Client: The target is pyrimidine/purine nucleoside phosphorylase from Laribacter hongkongensis: MTHFENASIQKTANVYFDGKCISHNLTLPDGSRKSVGVILPATLEFNTGAPEIMEVLAGQCRVTLADAPASQTYEAGQSFNVPGNSHFTIEVTDTLHYVCHFG

The starting antibody Fv, numbered sequentially along each chain, is: VH: QVQLVESGGGVVRPGRSLRLSCAASGFTFSKYGMNWVRQAPGKGLEWVAYISKNGKIKYYRDSVKGRFTISRDDSKNTLYLQMNSLRTEDTAVYYCARTLKKKTSRLGTHDIMDVWGLGTTVTVSS VL: DIVMTQSPLSLSVTPGEPASISCRSSQSLIRSDGENLLDWYLQKPGHSPQLLIYLASNRFSGVPDRFSGSGSGTEYTLKISRVEAEDVGVYYCMQIFEVPLTFGQGTKLEIK

In silico complex, binder last:
């Protein structure tokens, strides 16, 4: 599925890491919350509160979860789960396009 | 003394299930991630699955995803591998291994498999 | 998946002589901090595997100093300066750079 239909879009973007990561929050008709965004080439560390599912739409990233034994590479069409109350490192070499699924 | 002992292996036909156990003793089980590694007869080592110390992160080799489930019960100091839809290529000795996180420099860590069990044999044949 | 290729697959050594085992990875194992994410294991006959070397060159606790590891990127070497009878077994390199973790095919060391 390449499109969200009938989404409420927060007009002001979220800007992280001096512009290396930019996203917009969405609310779907069923009340589910998403964000869509991009990460420019960089190595970034994110902290999480609630668990998330990160869906990769384009580009490539290498992700190391806090308690993981090794990194894992993700490309378009792949997703990864991030535990709540944790952190992860994401290495992006080609601008990453993603959806974050909350809860 | 630190020890891991696997059990639950056996001979089964393709399509059946087995549950492997790995009993830990001599250390605080809940502080360590765990791996399953297998070795087919006359073959080399093959990593199967990983579970983090709090159980929230699990990884599997592609050939077992959807069929095998790694789990742990810290109250029993036991690691498990539930193996469903077994195939002949799953025939192997299965080892459990403790993951020790080493600090390498102030910048990073590295996981090693420092303690291994004795292995339990799984044979899948018609 | 990262393919690990060992050479030779079998090695017969006179006691007291050196041995060298090569391991090549299908991609670089250098992490962003400069560490080479390559470990070496030994499986002695009838035993489970044991760790020898981690991060390409660090000897694990209790491993004799006749074992040394070197290499970087895609090429790694395990050396035994003077082979002893207790060194018999199968040596595996393993990458921990990314999931799935993968081993080389193994190198069997025997005494002449």
């Amino acid at each position: 599925m390449t499109h969200f239909e009938n989404a409420s879009i927060q007009k002001t973007a979220n800007v992280y890491f001096d512009g290396k990561c930019i996203s917009h929050n969405l609310t779907l008709p069923d009340g589910s919350r998403k964000s869509v965004g991009v990460i420019l080439p960089a190595t970034l560390e994110f902290n999480t509160g609630a668990p998330e599912i990160m869906e990769v739409l384009a580009g490539q990233c290498r992700v190391t979860l806090a308690d993981a034994p090794a990194s894992q590479t993700y490309e378009a069409g792949q997703s990864f789960n991030v535990p709540g109350n944790s952190h992860f490192t994401i290495e992006v070499t080609d601008t990453l396009h993603y959806v974050c699924h909350f809860g | 003394q630190v020890q891991l002992v696997e059990s639950g292996g056996g001979v089964v036909r393709p399509g059946r299930s087995l549950r492997l156990s790995c009993a830990a003793s001599g250390f605080t089980f809940s502080k360590y991630g765990m791996n399953w590694v297998r070795q087919a007869p006359g073959k080399g080592l093959e990593w199967v699955a990983y579970i983090s110390k709090n159980g929230k992160i699990k990884y599997y080799r592609d050939s077992v995803k959807g069929r095998f489930t790694i789990s742990r019960d810290d109250s029993k100091n036991t690691l498990y591998l539930q193996m469903n839809s077994l195939r002949t290529e799953d025939t192997a000795v299965y080892y459990c291994a403790r993951t020790l996180k080493k600090k390498t420099s102030r910048l990073g860590t590295h996981d090693i498999m420092d303690v291994w069990g004795l292995g339990t044999t799984v044979t899948v044949s018609s | 998946d990262i393919v690990m290729t060992q050479s030779p697959l079998s090695l017969s050594v006179t006691p007291g002589e050196p041995a060298s085992i090569s391991c090549r990875s299908s991609q670089s194992l250098i992490r962003s901090d400069g560490e080479n994410l390559l470990d070496w294991y030994l499986q002695k006959p009838g035993h489970s595997p044991q760790l020898l070397i981690y991060l390409a060159s660090n000897r694990f606790s209790g491993v004799p100093d006749r074992f040394s590891g070197s290499g970087s990127g895609t090429e790694y070497t395990l050396k035994i300066s003077r082979v002893e009878a207790e060194d018999v077994g199968v040596y595996y390199c393993m990458q921990i750079f990314e999931v799935p973790l993968t081993f080389g095919q193994g190198t069997k060391l025997e005494i002449k």

Consultant: Every structure and every change in binding here is a prediction, not a measurement.

Client: What does the first step, heavy-chain Lys56Leu, do?

Consultant: It is predicted to improve binding and becomes the reference, the design that further swaps build on and are compared with. Both side chains sit in CDR-H2 against target Pro83. The partner is unchanged, so the likely explanation is that a hydrophobic residue suits the proline ring better than a charged one.

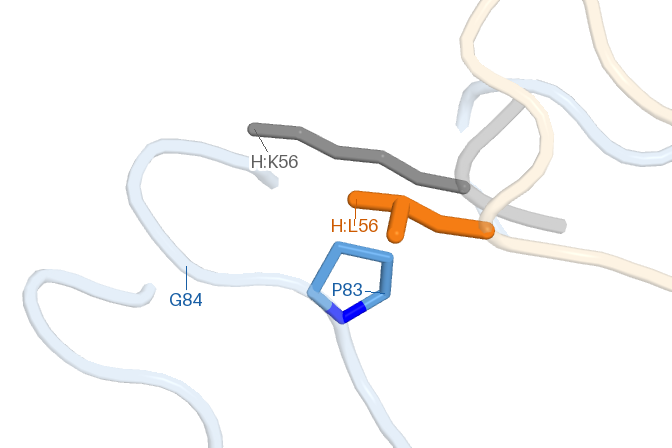
Heavy-chain Lys56Leu, with the old side chain gray, the new one orange, and target Pro83 and Gly84 blue. Each close-up shows one of several predicted models, with close polar atoms joined by dashes; a bond that most other predictions lack is treated as absent in the text.

Client: And light-chain Val99Ile, in CDR-L3?

Consultant: It ranks level with the reference, so valine stays. Isoleucine keeps the backbone-to-backbone hydrogen bond with target Ser71 and adds packing against target Ala70 and Gln72, without an evident benefit.

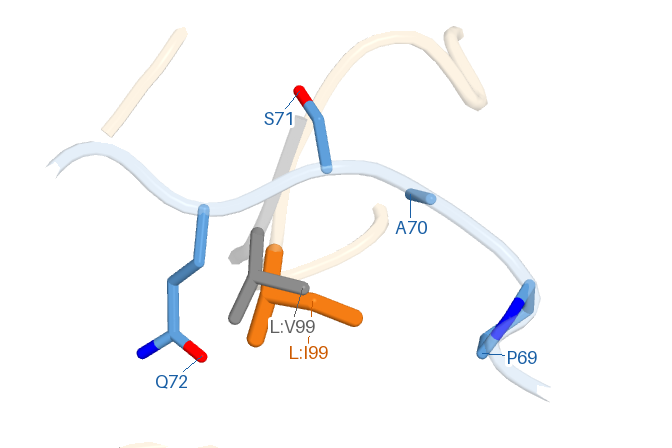
Light-chain Val99Ile beside target Pro69, Ala70, Ser71 and Gln72.

Client: What about light-chain Phe97Asp, in the same loop?

Consultant: Predicted binding hardly changes, and the swap is set aside. Phenylalanine lies against target Arg62, whereas aspartate forms a salt bridge with it and also hydrogen-bonds to it through the backbone. Both pair with the backbone of target Ser71, but light-chain Ile96 loses touch with target Pro69. The gains and losses may cancel.

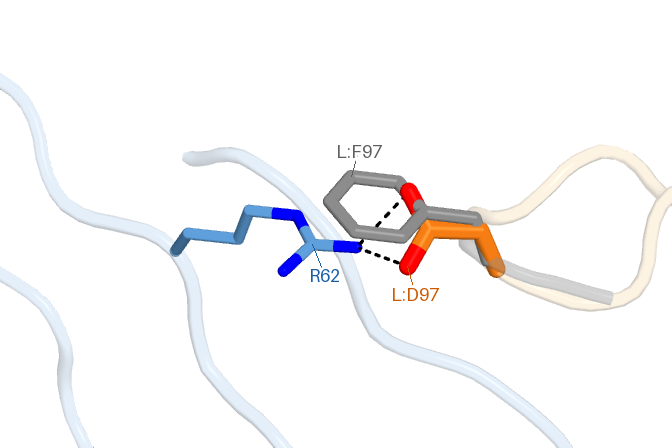
Light-chain Phe97Asp beside target Arg62.

Client: How does heavy-chain Leu56Tyr fare?

Consultant: It ranks about the same, so leucine remains. The ring covers target Asn81 and Val82 as well as Pro83, while heavy-chain Ile57 loses its own contact with that proline. Leucine seems to provide enough nonpolar surface already.

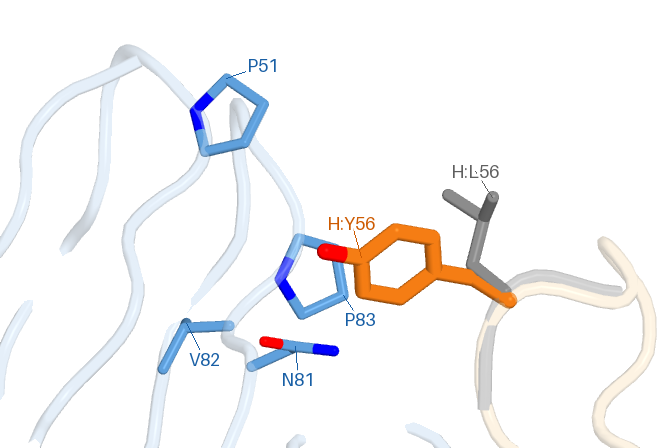
Heavy-chain Leu56Tyr near target Pro51, Asn81, Val82 and Pro83.

Client: The next step combines heavy-chain Lys101Arg with light-chain Asn58Tyr and Phe97Asp. What happens?

Consultant: It ranks slightly higher, and all three swaps enter the reference. In CDR-H3, lysine only grazes target Ala66. Arginine, with its several hydrogen-bond donors, bonds to the backbone of target Ala66, Asp67 and Ala68, and both packs against Asp67 and forms a salt bridge with it. Light-chain Asp97 again pairs with target Arg62, while light-chain position 58, in CDR-L2, has no lasting contact before or after. The new arginine is a plausible source of the gain, but this step does not isolate it.

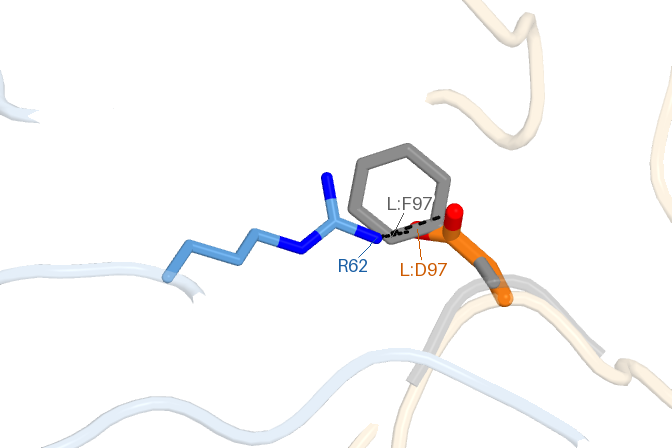
Light-chain Phe97Asp, one of this step's swaps, with target Arg62.

Client: What of heavy-chain Asn54His, Tyr59His and Arg101Trp together?

Consultant: They are predicted to impair binding severely and are dropped. In the reference, heavy-chain Asn54 brushes target Asp67, heavy-chain Tyr59 rests on target Ala68 and Pro69, and heavy-chain Arg101 bonds to that same loop. The variant cannot be placed reliably on the target, so its contacts are unknown. Tryptophan cannot reproduce arginine's charge or bonding pattern, but any of the swaps could contribute.

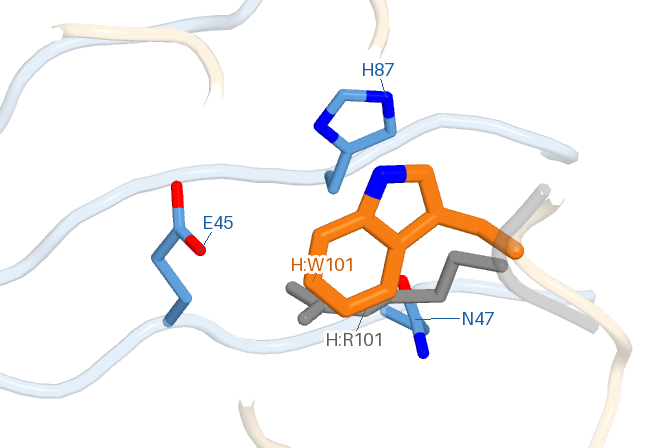
Heavy-chain Arg101Trp, with the old binder overlaid on the new pose, near target Glu45, Asn47 and His87.

Client: And the reversal, light-chain Asp97Phe, alone?

Consultant: It ties with the reference, which keeps aspartate. Packing on target Arg62 replaces the salt bridge, and the backbone pairing with target Ser71 survives. Other contacts shift, with heavy-chain Ile57 trading target Pro83 for Ala68. The tie suggests that aspartate is not what drives the earlier three-swap gain.

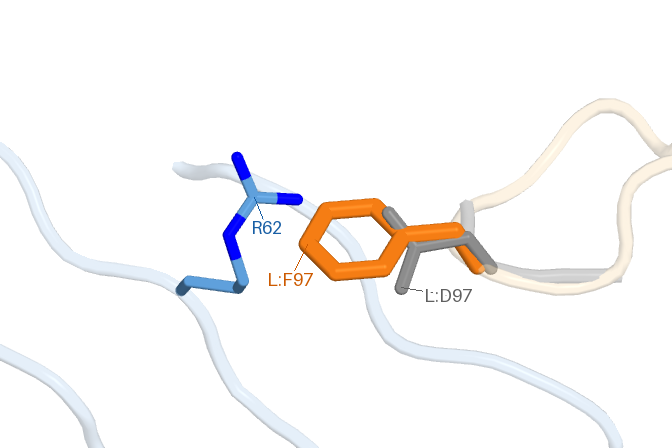
Light-chain Asp97Phe beside target Arg62.

Client: How about heavy-chain Tyr59Ile with light-chain Asp97Tyr and Leu101Ile?

Consultant: That combination is predicted to destabilize the complex, so it is not kept. Heavy-chain Ile59, in CDR-H2, still reaches target Pro69 but misses Ala68. Light-chain Tyr97 exchanges the salt bridge to target Arg62 for packing and a hydrogen bond. Light-chain position 101 goes from skimming target Ala70 to resting on Pro69, and heavy-chain Leu107 meets target Glu45. Since light-chain position 97 tolerates phenylalanine, losing the heavy-chain tyrosine is a reasonable suspect, though unproven.

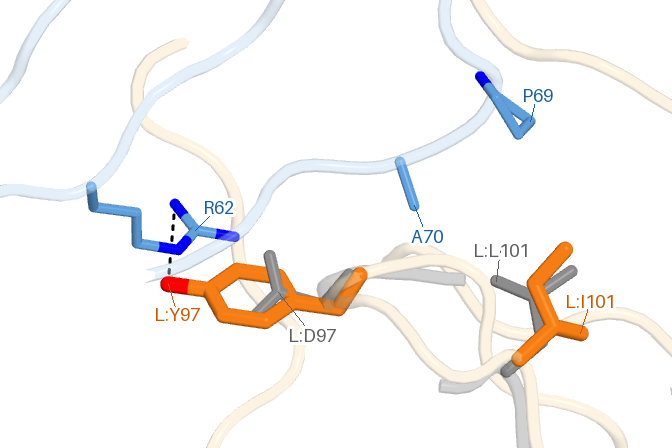
Light-chain Asp97Tyr and Leu101Ile with target Arg62, Pro69 and Ala70.

Client: What does heavy-chain Lys53Arg do in CDR-H2?

Consultant: It leaves predicted binding much as it is, and lysine stays. Arginine turns a marginal contact with target Asp67 into a salt bridge. However, heavy-chain Arg101 loses its bond to target Ala66, and heavy-chain Ile57 comes off target Pro83. Another partner for an already paired aspartate may add little.

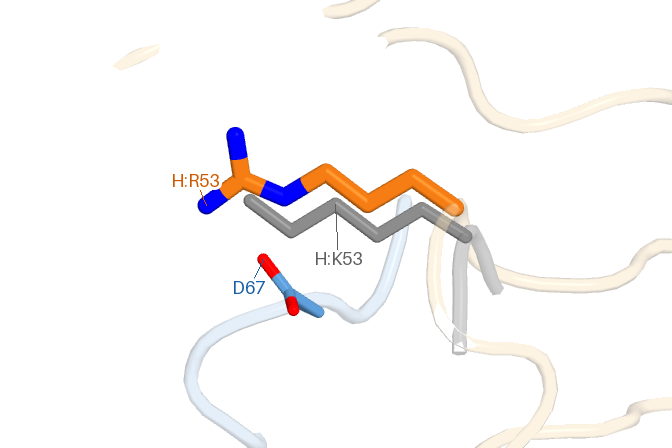
Heavy-chain Lys53Arg beside target Asp67.

Client: And light-chain Glu98Leu, in CDR-L3?

Consultant: This design is predicted to bind slightly better and becomes the reference. Glutamate makes a salt bridge with target Arg62 and a hydrogen bond to target Thr73; leucine gives up both to lie against target Arg62 and Ser71. With light-chain Asp97 already pairing with that arginine, nonpolar cover may be worth a little more than a second charge, which must shed water to bind.

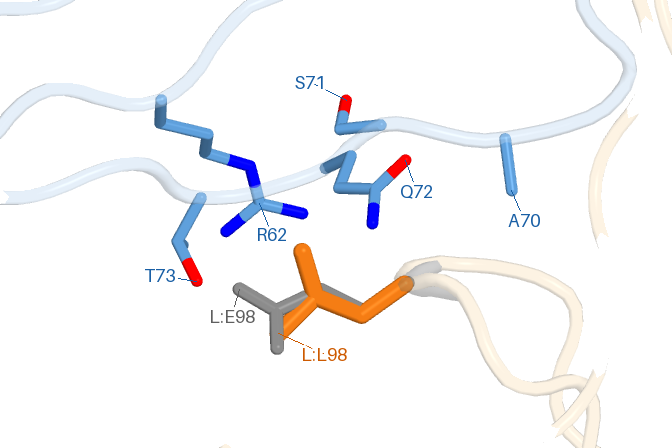
Light-chain Glu98Leu with target Arg62 and Ala70 through Thr73.

Client: What happens with heavy-chain Ser52Tyr?

Consultant: It ranks lower and is discarded. This CDR-H2 serine scarcely reaches target Asp67, whereas tyrosine packs and hydrogen-bonds there. Yet heavy-chain Tyr50 and Arg101 lose their bonds to the backbone of target Asp67 and Ala66, respectively, and heavy-chain Tyr59 leaves target Pro69. Despite some new packing elsewhere, the bulky ring appears to unsettle its neighbours.

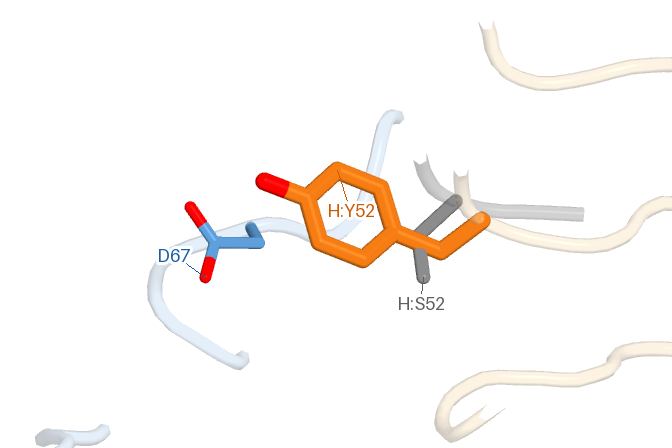
Heavy-chain Ser52Tyr beside target Asp67.

Client: How does light-chain Val99Ile fare on the current reference?

Consultant: Here it is predicted to stabilize the complex slightly, and it is carried forward. As before, isoleucine adds packing on target Ala70 and Gln72 and preserves the backbone bond to target Ser71. Those contacts do not explain why it ties earlier and gains now.

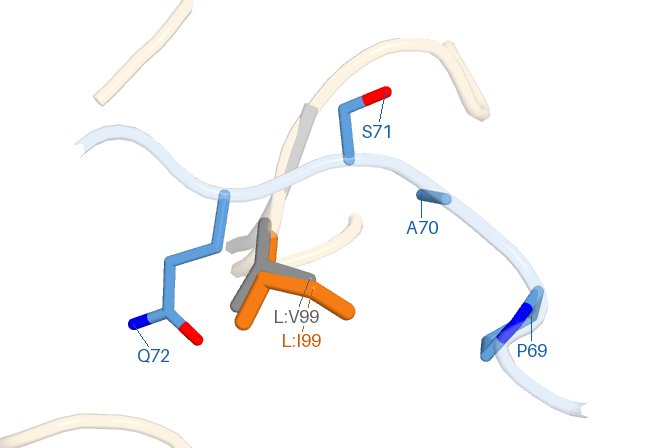
Light-chain Val99Ile with target Pro69 through Ala70, Ser71 and Gln72.

Client: What about heavy-chain Asp111Met, in CDR-H3?

Consultant: The ranking barely moves, so aspartate remains. Methionine extends the contact from target Pro69 to Asp67 and Ala68. Possibly offsetting that, heavy-chain Arg101 loses its packing on target Asp67 and its bond to Ala68, and light-chain Asp97 loses its backbone bond to target Arg62.

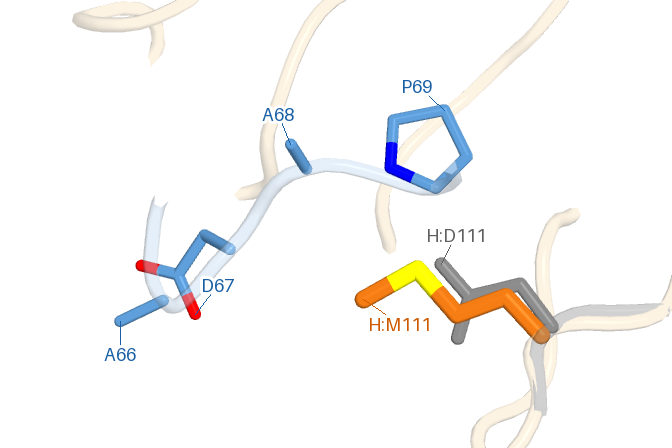
Heavy-chain Asp111Met near target Ala66, Asp67, Ala68 and Pro69.

Client: And light-chain Ile99Tyr?

Consultant: It is predicted to bind about equally well, and the reference keeps isoleucine. Tyrosine retains the contacts with target Ala70 and Ser71 but not Gln72, which light-chain Leu98 picks up along with target Thr73. Heavy-chain Tyr59 slips off target Pro69, and heavy-chain Arg101 loses its packing and salt bridge with target Asp67. The extra bulk seems only to redistribute contacts.

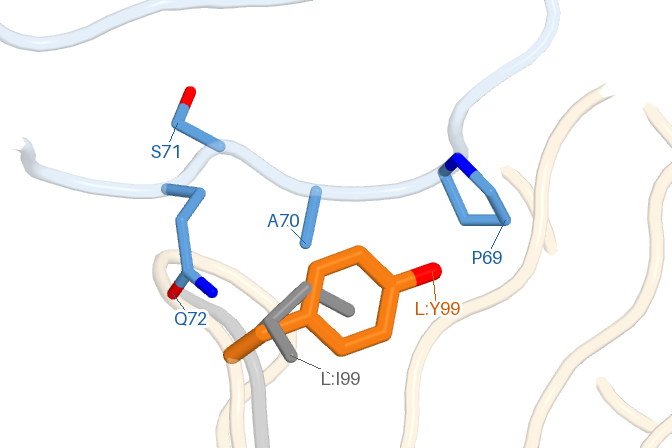
Light-chain Ile99Tyr beside target Pro69 through Gln72.

Client: What comes of heavy-chain Leu107Arg with light-chain Asp97Phe and Leu98Glu?

Consultant: Together they rank alongside the reference, and none is adopted. Heavy-chain Arg107, in CDR-H3, forms a salt bridge with target Glu45, where leucine has no persistent contact. Light-chain Phe97 replaces its salt bridge to target Arg62 with packing, light-chain Glu98 makes only glancing contacts, and light-chain Ile99 loses target Gln72. The new bridge may compensate for a looser CDR-L3.

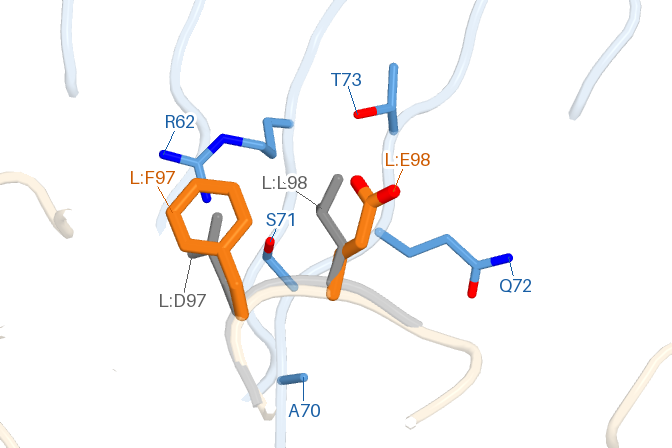
Light-chain Asp97Phe and Leu98Glu with target Arg62 and Ala70 through Thr73.

Client: What does heavy-chain Lys58Glu do?

Consultant: Predicted binding is essentially unchanged, so lysine stays. Neither residue engages the target consistently from this CDR-H2 position, which probably explains why reversing the charge matters so little.

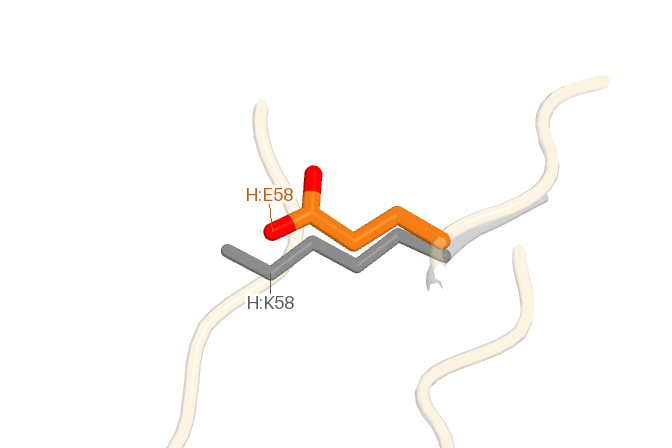
Heavy-chain Lys58Glu, with no target residue close enough to draw.

Client: And heavy-chain Ile57Val and Asp111Met with light-chain Leu98Glu?

Consultant: They rank about the same, leaving the reference as it is. Heavy-chain Val57 keeps target Leu65 and Pro83 but trades Asp67 for Ala68. Heavy-chain Met111 again spreads over target Asp67 and Ala68 as heavy-chain Arg101 loses contacts there. Light-chain Glu98 replaces leucine's packing with a salt bridge to target Arg62 and a hydrogen bond to Thr73. Small opposing effects could be hidden in the tie.

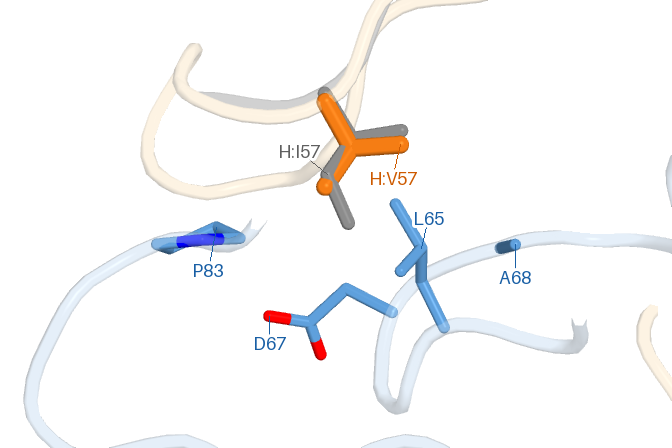
Heavy-chain Ile57Val with target Leu65, Asp67, Ala68 and Pro83.

Client: Which design ranks highest overall?

Consultant: The one carrying heavy-chain Lys56Leu and Lys101Arg with light-chain Asn58Tyr, Phe97Asp, Glu98Leu and Val99Ile. It is predicted to bind far better than the start, and its interface is modelled with confidence.

Its sequence is: VH: QVQLVESGGGVVRPGRSLRLSCAASGFTFSKYGMNWVRQAPGKGLEWVAYISKNGLIKYYRDSVKGRFTISRDDSKNTLYLQMNSLRTEDTAVYYCARTLRKKTSRLGTHDIMDVWGLGTTVTVSS VL: DIVMTQSPLSLSVTPGEPASISCRSSQSLIRSDGENLLDWYLQKPGHSPQLLIYLASYRFSGVPDRFSGSGSGTEYTLKISRVEAEDVGVYYCMQIDLIPLTFGQGTKLEIK

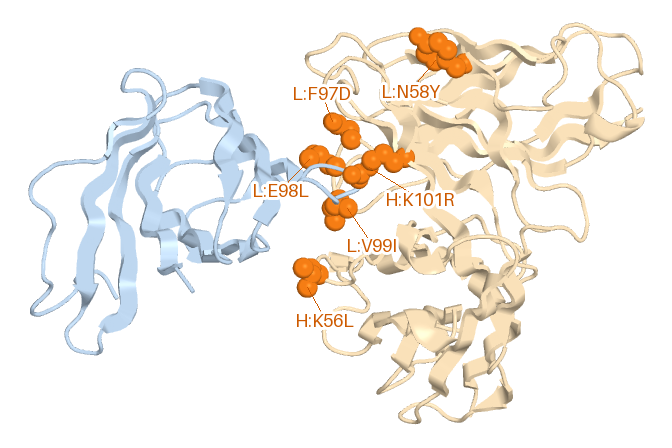
The whole final complex, with the target pale blue, the binder pale orange and side chains that differ from the start as orange spheres.

Client: So what does this target want from a binder?

Consultant: The predictions favor a hold on the target loop from Ala66 to Ser71. Heavy-chain Arg101 supplies a positive charge for target Asp67 and donors for the surrounding backbone, although its benefit appears only alongside other swaps. Heavy-chain Tyr50 also bonds to that backbone, and it surrounds target Pro69 together with heavy-chain Tyr59 and Asp111 and light-chain Ile96.

Beside the loop, they favor hydrophobic side chains at heavy-chain positions 56 and 57, covering target Pro83 and Leu65. Light-chain positions 97 and 99 pair with target Ser71 through their backbones, which may explain their tolerance: aspartate or phenylalanine serves at 97, and isoleucine or tyrosine at 99. Between them, leucine has a slight edge over glutamate.

They disfavor a bulky ring at heavy-chain position 52 and both combinations that replace heavy-chain Tyr59, especially the one that also removes heavy-chain Arg101. Extra salt bridges or larger side chains bring no predicted gain when their neighbours lose contacts in exchange.